# Mutating an antibody interface against an XRE family regulator

The starting design is an antibody Fv whose light chain lies along a helical stretch of its target, an XRE family transcriptional regulator from Hyphomicrobiales, with CDR-H3 packed alongside. All structures and binding effects here come from computation rather than measurement.

Target: MTDLPSEDEVAGRAEYDWRPFGKLLRARLNDDGRGYRALAHVIGVTWTDLSRVTCGQAVAAHKVIAICDWMGISFRAFYIPPMNSDCCSESRVKRSAQISGGRR

Starting design: VH: QVQLQESGPGLVKPSETLSLTCTVSGGSVSSAYSSWIRQPPGKGLEWIGYINRDGRTNYNPSLKSRVTISVDTAKNQFSLNLNSVTAADTAVYYCARQNYLPYGSYDVLDAIDVWGQGTPVTVSS VL: DIVMTQSPLSLPVTPGEPASMSCRSSQSMDDDDDFSVVDWYLQKPGQSPQLLIYLDDFRASGVSDRFSGSGSGTNFTLKISRVEAEDVGVYYCMQRGRGTRTFGPGTKVDIK

Folding the sequences together gives this model.
């Protein structure tokens, strides 16, 4: 009787890669140059939302979508899919390769 | 493989306009930021400006009054015009490209990662 | 105008030992939403610059894991864990500022 995965087999949960998302957003806000308060209005979020994201913190899904639409990227760009018991190693390897290419 | 090649005259007289062209191969000029950077002899790198995918330009404030960067999508090229040159504009001129691709592939780099070989330009009477 | 400084301007190194260099932006810290973003480039003798580190601390594809970037705000550091002879050249930081890009003056790394 093993309907539940063991602790060692629990796949990673779906995550969003907030740190690189925030760094890219900061670069794009800087490229524009109008400042966070003006750009928050253009994007359709609050200044606090931009401040949180650029510091690597989470915001609600609709704010992620609005920010990604403004940047011209898919909101799935920083999505980390969950790993399940039969697919964990493949998903983990892909994330590890991308992380090692651009993160510490 | 995206490649960049600068072209233009190597010698320009003072007060005239320096005109350079960068030819893009292996990719579209329309999919990236297109940048010019220069390096005076024995000195460091100086950013001149870029034109983004939407045609919006940003220039080094110290050069802004004399600089124009433009794109010719039909020829897959972008260009630099620098007006009213002086000996201080003598440098190696690089074109460079910053990919602006969706990050969704996880393989895409968002930085200036492709540079031309550089073309030396001398401003002399 | 943003001014970038780099320290040291000249860095003699011994193969096999660590090396470190820094980059600082004059960008005002009074604007709490106006933080620097820095990329690092190496220009080997006789070559065009090549990207090493982008978005402060992400290593470019194909760059050795001996290189690492760190920092935030206005202060940034590039480290080489073990210097090799092929690391000789000038290391430039470049800030992505408000609508502009600004290179530092470079740190020249030579074998000693």
């Amino acid at each position: 009787m093993t309907d539940l995965p063991s602790e060692d087999e629990v796949a990673g949960r779906a995550e969003y890669d907030w740190r690189p998302f925030g760094k890219l957003l900061r670069a794009r806000l800087n490229d524009d140059g109008r400042g966070y308060r003006a750009l928050a209005h253009v994007i359709g979020v609050t200044w606090t939302d931009l401040s949180r994201v650029t510091c690597g913190q989470a915001v609600a899904a609709h704010k992620v979508i609005a920010i990604c639409d403004w940047m011209g990227i898919s909101f799935r760009a920083f999505y980390i899919p969950p790993m399940n018991s039969d697919c964990c190693s493949e998903s983990r390897v892909k994330r590890s390769a991308q992380i090692s290419g651009g993160r510490r | 493989q995206v490649q960049l090649q600068e072209s233009g005259p190597g010698l320009v007289k003072p007060s005239e306009t320096l005109s350079l062209t960068c030819t893009v191969s292996g990719g579209s000029v329309s999919s990236a930021y297109s940048s010019w950077i220069r390096q005076p002899p024995g000195k460091g790198l100086e950013w001149i400006g870029y034109i983004n995918r939407d045609g919006r330009t940003n220039y080094n404030p110290s050069l802004k009054s004399r600089v124009t960067i433009s794109v010719d999508t039909a020829k897959n090229q972008f260009s630099l015009n620098l007006n009213s040159v002086t000996a201080a504009d003598t440098a190696v001129y690089y074109c460079a490209r910053q990919n602006y691709l969706p990050y969704g592939s996880y393989d895409v780099l968002d930085a200036i990662d492709v540079w031309g070989q550089g073309t030396p330009v001398t401003v002399s009477s | 105008d943003i001014v970038m400084t780099q320290s040291p301007l000249s860095l003699p190194v011994t193969p096999g030992e660590p090396a470190s260099m820094s980059c600082r932006s004059s960008q005002s810290m009074d604007d709490d939403d106006d933080f620097s973003v820095v990329d690092w480039y190496l220009q080997k003798p006789g070559q065009s610059p090549q990207l090493l580190i982008y978005l402060d601390d992400f290593r470019a594809s194909g760059v050795s894991d001996r290189f690492s970037g760190s920092g935030s705000g206005t202060n940034f550091t590039l480290k080489i864990s073990r210097v090799e002879a092929e690391d000789v050249g000038v290391y430039y930081c470049m800030q992505r500022g408000r609508g502009t890009r600004t290179f530092g003056p470079g740190t020249k790394v030579d074998i000693k």

Numbering is sequential along each chain. H: and L: mark the heavy and light chains, and unprefixed residues belong to the target.

L:Asp56 forms salt bridges with Lys23 and Arg26, L:Asp57 with Arg19, and L:Arg101 with Asp31. In CDR-H3, H:Tyr100 and H:Asp110 engage Arg28, while H:Tyr103 rests on Pro20 and Phe78.

## CDR-H3 and the light-chain loops

The mutant H:G104I/L:R101E is a far poorer predicted binder than the starting design. Originally, H:Gly104 grazes Ala77 and L:Arg101 pairs with Asp31. The mutant cannot be placed reliably, so its contacts are unknown. Putting a glutamate opposite Asp31 plausibly turns attraction into repulsion, though the bulky isoleucine may also contribute.

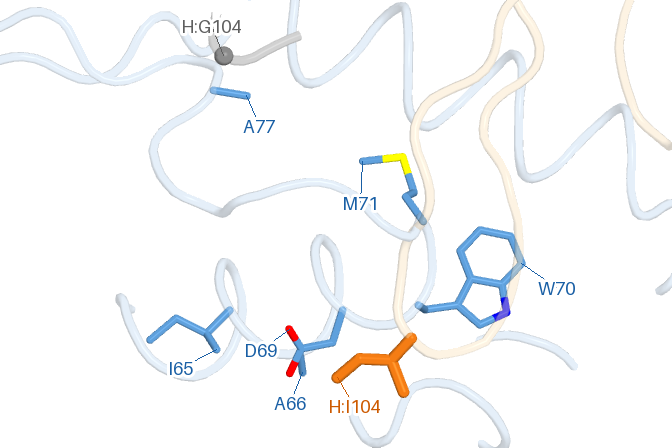
H:G104I, overlaid on the earlier pose near Trp70, Met71 and Ala77, with the old side chain gray, the new one orange and target residues blue. Only one of the repeated predictions is pictured each time, with dashes for its possible hydrogen bonds; some don't hold up in repeat predictions, and the text doesn't count them.

H:Y100P is predicted to impair binding. The tyrosine packs against Arg28 and hydrogen-bonds to it, whereas proline makes no lasting contact. The pose shifts and L:Val37 leaves Arg26, suggesting that the lost ring or a stiffer backbone unsettles more than one site.

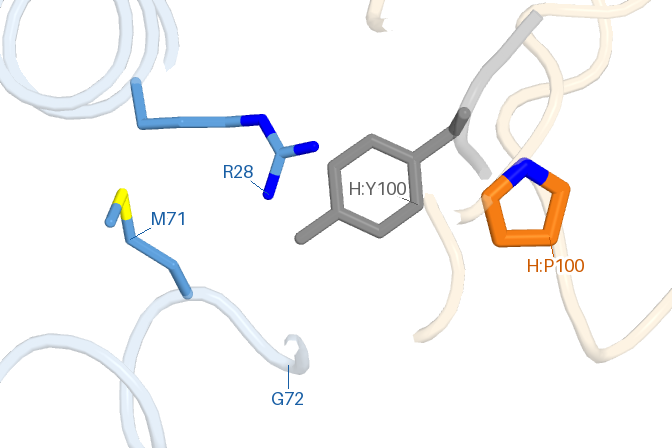
H:Y100P with Arg28, Met71 and Gly72.

H:V108I/L:D34F is expected to enhance affinity. Neither original residue holds a steady contact, but H:Ile108 reaches Phe78 and L:Phe34 lies against Asn30, Gly33 and Gly35, where the lack of glycine side chains may leave room for a ring. The added packing apparently outweighs the loss of H:Tyr50's hydrogen bond to the Asp31 backbone as the pose shifts. Both swaps enter the parent sequence, the best design so far.

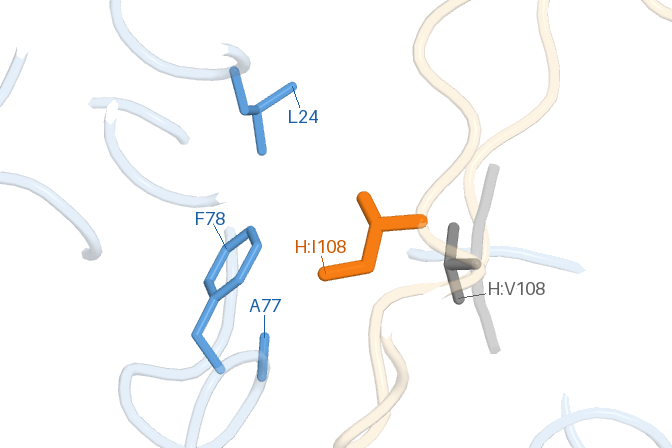
H:V108I near Leu24, Ala77 and Phe78, with the old binder overlaid on the new pose.

With H:Y103D/L:F34Q, predicted binding is weaker. H:Tyr103 has no steady contact in this parent, and its replacement only brushes Ala77. Glutamine gives up the ring's packing on Asn30, Gly33 and Gly35 and scarcely reaches Tyr36. That is the more visible loss, but the pose moves and either swap could be responsible.

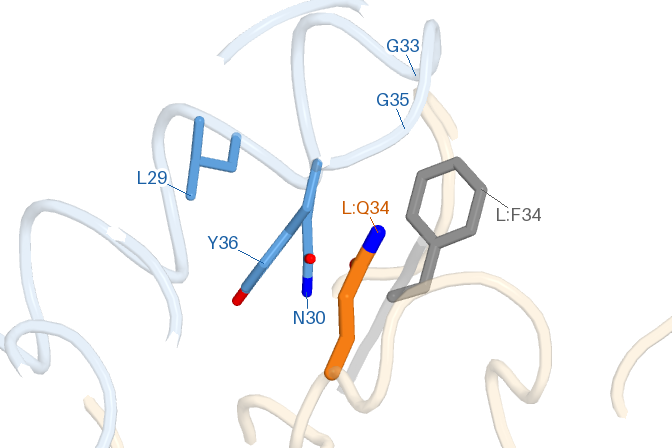
L:F34Q with Asn30, Gly33, Gly35 and Tyr36.

H:G104F/L:G97N is expected to reduce affinity sharply. H:Phe104 skims Ala77 and Arg95, where glycine had no steady contact, and L:Asn97 touches Asn30 as lightly as its predecessor. L:Asp33 and L:Leu55 even gain hydrogen bonds, so the contacts do not explain the result. One or both glycines may permit a loop shape that these replacements strain.

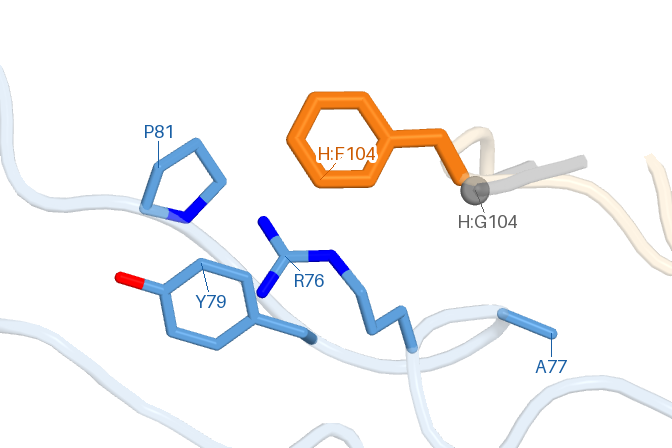
H:G104F near Arg76, Ala77, Tyr79 and Pro81, with the old binder overlaid on the new pose.

## CDR-H2 and the base of CDR-H3

H:R53Y leaves predicted binding essentially unchanged. Arginine only grazes Met71 and Gly72, and tyrosine finds no steady partner, which suggests a peripheral position. Contacts appear elsewhere, including H:Tyr33 on Asp31, without a net benefit, and the parent sequence stands.

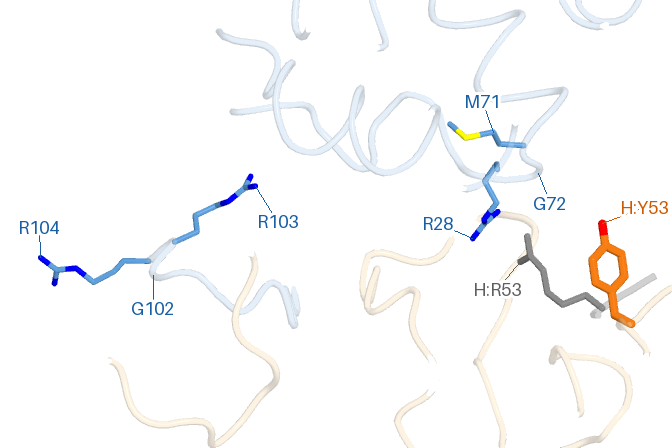
H:R53Y with Arg28, Met71, Gly72 and Arg104.

H:N99S is predicted to improve binding and is carried forward. Neither asparagine nor serine contacts the target steadily, so the effect is probably indirect, with the smaller residue letting CDR-H3 settle differently. In the shifted pose, H:Ile108 leaves Phe78 while H:Leu109 covers Pro20, Leu24 and Phe78, a nonpolar patch well suited to leucine.

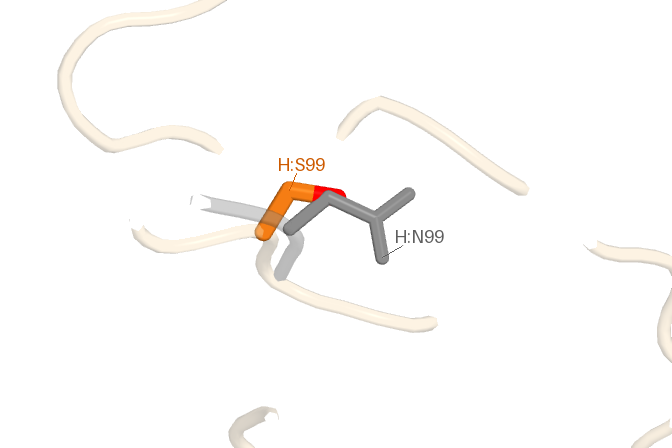
H:N99S, with the old binder overlaid on the new pose and no target residue close enough to draw.

## The basic face from Arg19 to Arg26

Predicted binding is much weaker for L:F34D/L:D57S. The pair removes both the ring's packing around Gly33 and the salt bridge to Arg19. The Fv adopts a different pose, with L:Asp34 barely reaching Arg19 and L:Ser57 brushing Gln98 and Ile99. The lost contacts may together have held the light chain in position.

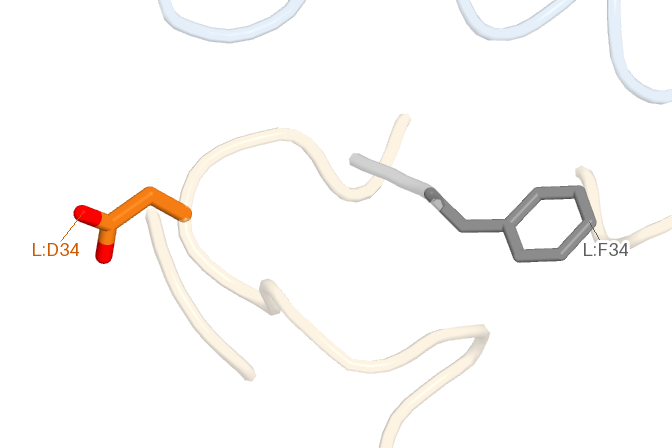
L:F34D, with the old binder overlaid on the new pose and no target residue close enough to draw.

H:G104R/L:V37I is a better predicted binder and becomes the parent sequence. Valine packs on Arg26, and the longer isoleucine adds Lys23, probably using the hydrocarbon stems of these basic residues. H:Arg104 lightly touches Tyr79, Ile80 and Pro81, where glycine had no steady contact, so this position need not stay small. As the pose shifts, H:Tyr106 gains Arg76, while H:Tyr100 loses its packing on Arg28 and H:Leu109 leaves Pro20 and Leu24. The gain, which neither swap can claim alone, comes despite H:Arg53 and H:Arg56 approaching the target's like-charged Arg28 and Arg104.

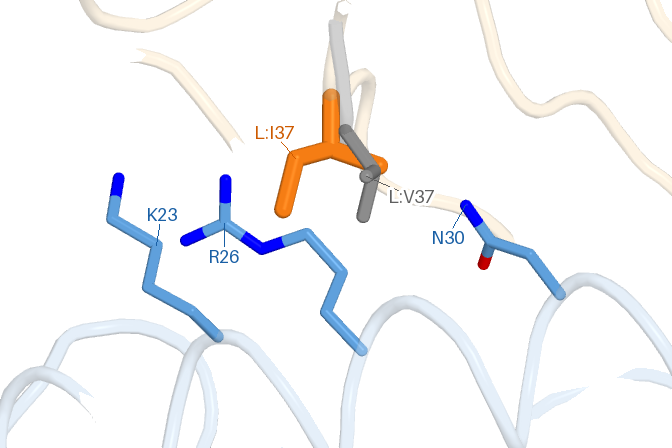
L:V37I near Lys23, Arg26 and Asn30, with the old binder overlaid on the new pose.

## The nonpolar patch around Phe78

H:I108V/L:F34D, which restores two starting residues, is predicted to impair binding. H:Ile108 now packs on Leu24, Ile73, Phe78 and Ala97; the shorter valine keeps Ile73 and Phe78 and adds Ala77, but misses Leu24 and Ala97. L:Asp34 forfeits the ring's contact with Asn30 and only grazes Arg26, while L:Asp32 loses its bonds to Arg37 and Trp47. This supports the earlier pair of swaps without separating them.

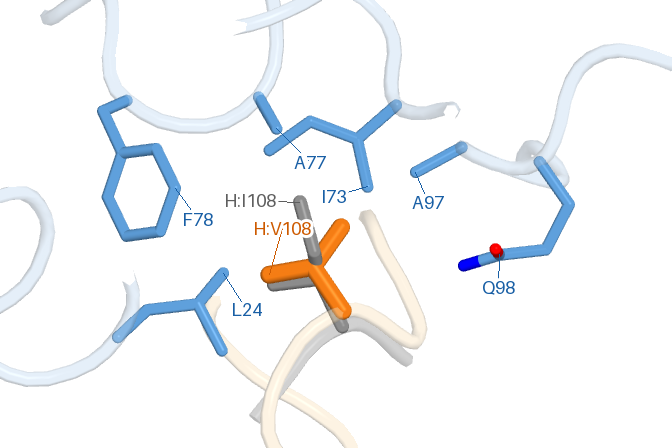
H:I108V with Leu24, Ile73, Ala77, Phe78 and Ala97.

For H:I108W/L:R98G, predicted binding is far weaker. Tryptophan keeps Phe78 and reaches Pro20 but abandons Leu24, Ile73 and Ala97, as though too large for isoleucine's place. The pose shifts, and H:Tyr106 leaves Arg76 and Ala77. L:Gly98 merely brushes Asn30, lacking the arginine's packing and hydrogen bond at Gly33, so size at H:108 is only one possible cause.

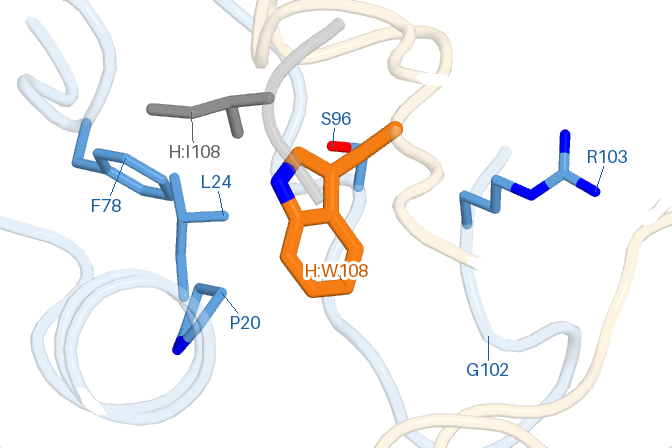
H:I108W near Pro20, Leu24 and Phe78, with the old binder overlaid on the new pose.

## CDR-L1 at Tyr36 and Arg37

H:Y33N/L:D33G is expected to reduce affinity. H:Tyr33 hydrogen-bonds to Asp31, but the shorter asparagine makes no steady contact. L:Asp33 packs on Gly35 and hydrogen-bonds to the backbone of Tyr36 and Arg37, whereas glycine hardly touches Tyr36. New CDR-H3 contacts apparently fail to offset these polar losses.

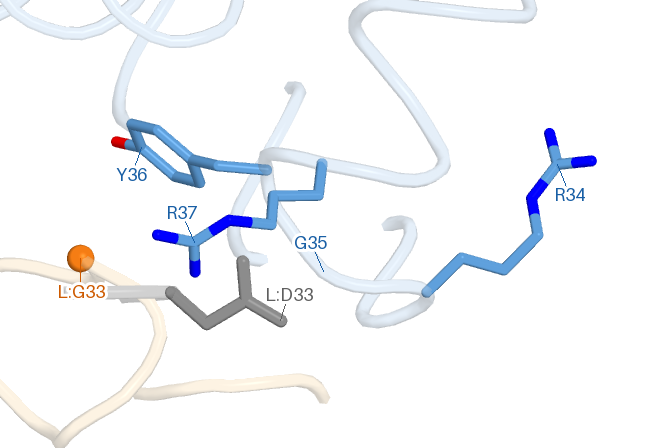
L:D33G with Arg34, Gly35, Tyr36 and Arg37.

H:Y50K/L:D33T is a poorer predicted binder than the parent sequence. Tyrosine and lysine at H:50 both just graze Asp31, so no salt bridge forms, and H:Tyr33 loses its hydrogen bond there. L:Thr33 packs on Tyr36 and Trp47 but lacks the aspartate's bonds to the target backbone. A carboxylate probably suits this site, where it can accept hydrogen bonds from backbone amides.

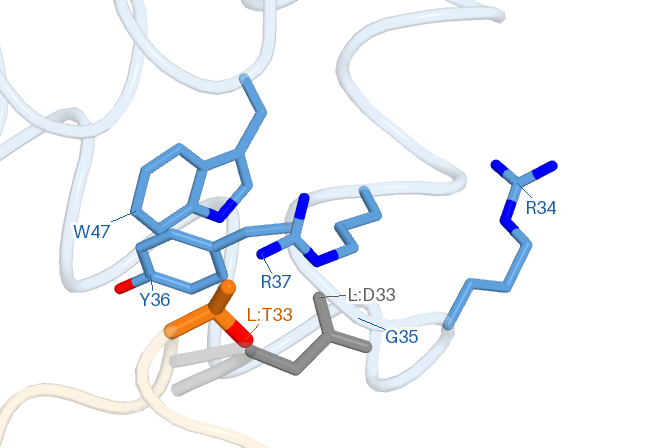
L:D33T with Gly35, Tyr36, Arg37 and Trp47.

With L:D32N, predicted binding is about the same, and the swap is not retained. Asparagine loses the salt bridge to Arg37 but preserves the packing and backbone hydrogen bond with Trp47. The charge therefore seems dispensable, perhaps because water competes for the ion pair.

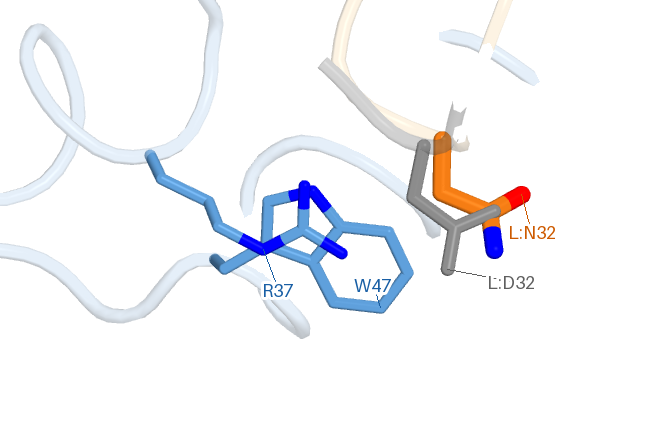
L:D32N with Arg37 and Trp47.

## CDR-H3 beside Asp17 and Pro20

H:Y103V is predicted to impair binding severely. In this parent, the tyrosine hydrogen-bonds to Asp17 and packs on Asp17, Pro20 and Phe78. Valine, with neither the reach nor the hydroxyl, only skims Ala77. The pose shifts, H:Tyr106 loses Arg76 and H:Ile108 loses Ile73, suggesting that the ring braces the surrounding loop.

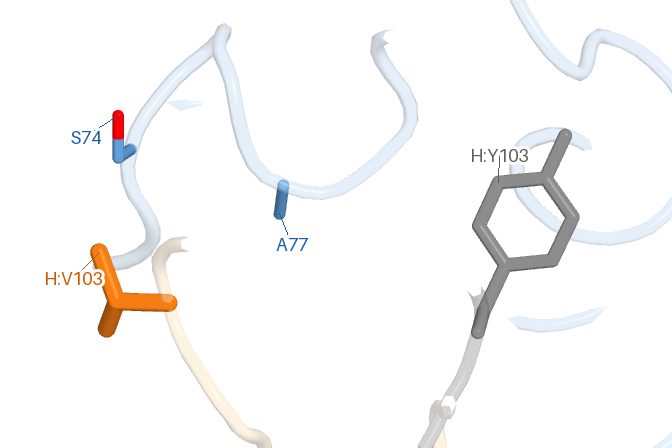
H:Y103V near Ser74 and Ala77, with the old binder overlaid on the new pose.

## The complete interface

The best design carries H:N99S/H:G104R/H:V108I/L:D34F/L:V37I. Its predicted binding is far stronger than that of the starting design, and its interface is modelled with confidence.

Final design: VH: QVQLQESGPGLVKPSETLSLTCTVSGGSVSSAYSSWIRQPPGKGLEWIGYINRDGRTNYNPSLKSRVTISVDTAKNQFSLNLNSVTAADTAVYYCARQSYLPYRSYDILDAIDVWGQGTPVTVSS VL: DIVMTQSPLSLPVTPGEPASMSCRSSQSMDDDDFFSIVDWYLQKPGQSPQLLIYLDDFRASGVSDRFSGSGSGTNFTLKISRVEAEDVGVYYCMQRGRGTRTFGPGTKVDIK

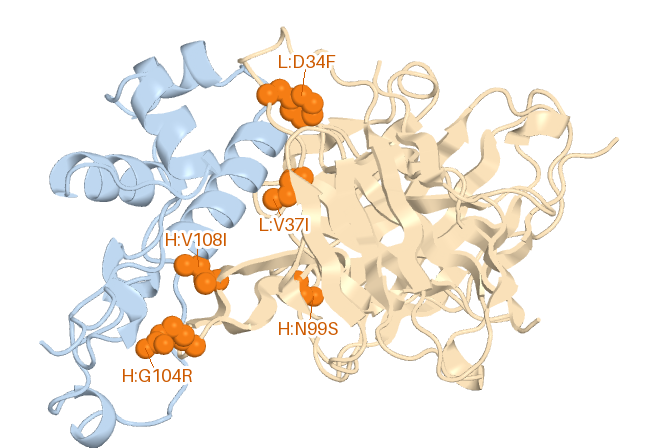
The whole final complex, with the target pale blue, the binder pale orange and side chains that differ from the start shown as orange spheres.

The predictions favor covering the patch around Phe78 with tyrosine at H:103, which also bonds to Asp17, and medium-sized aliphatic residues at H:108 and H:109. Single swaps support that tyrosine, serine over asparagine at H:99, and tyrosine over proline at H:100.

Light-chain preferences rest mostly on paired swaps and modelled contacts. They point to acids at L:56 and L:57 facing Arg19, Lys23 and Arg26, isoleucine at L:37, and phenylalanine at L:34 against Asn30. Aspartate at L:33 suits the backbone of Tyr36 and Arg37, while arginines at L:98 and L:101 suit Gly33 and Asp31. H:53 and L:32 each tolerate the alternative tried.

The predictions argue against valine at H:103 and, less directly, against tryptophan at H:108, a small polar residue at L:34, or an acid opposite Asp31. At H:104, arginine is accommodated, whereas isoleucine and phenylalanine appear only in much poorer predicted binders, each alongside a second swap.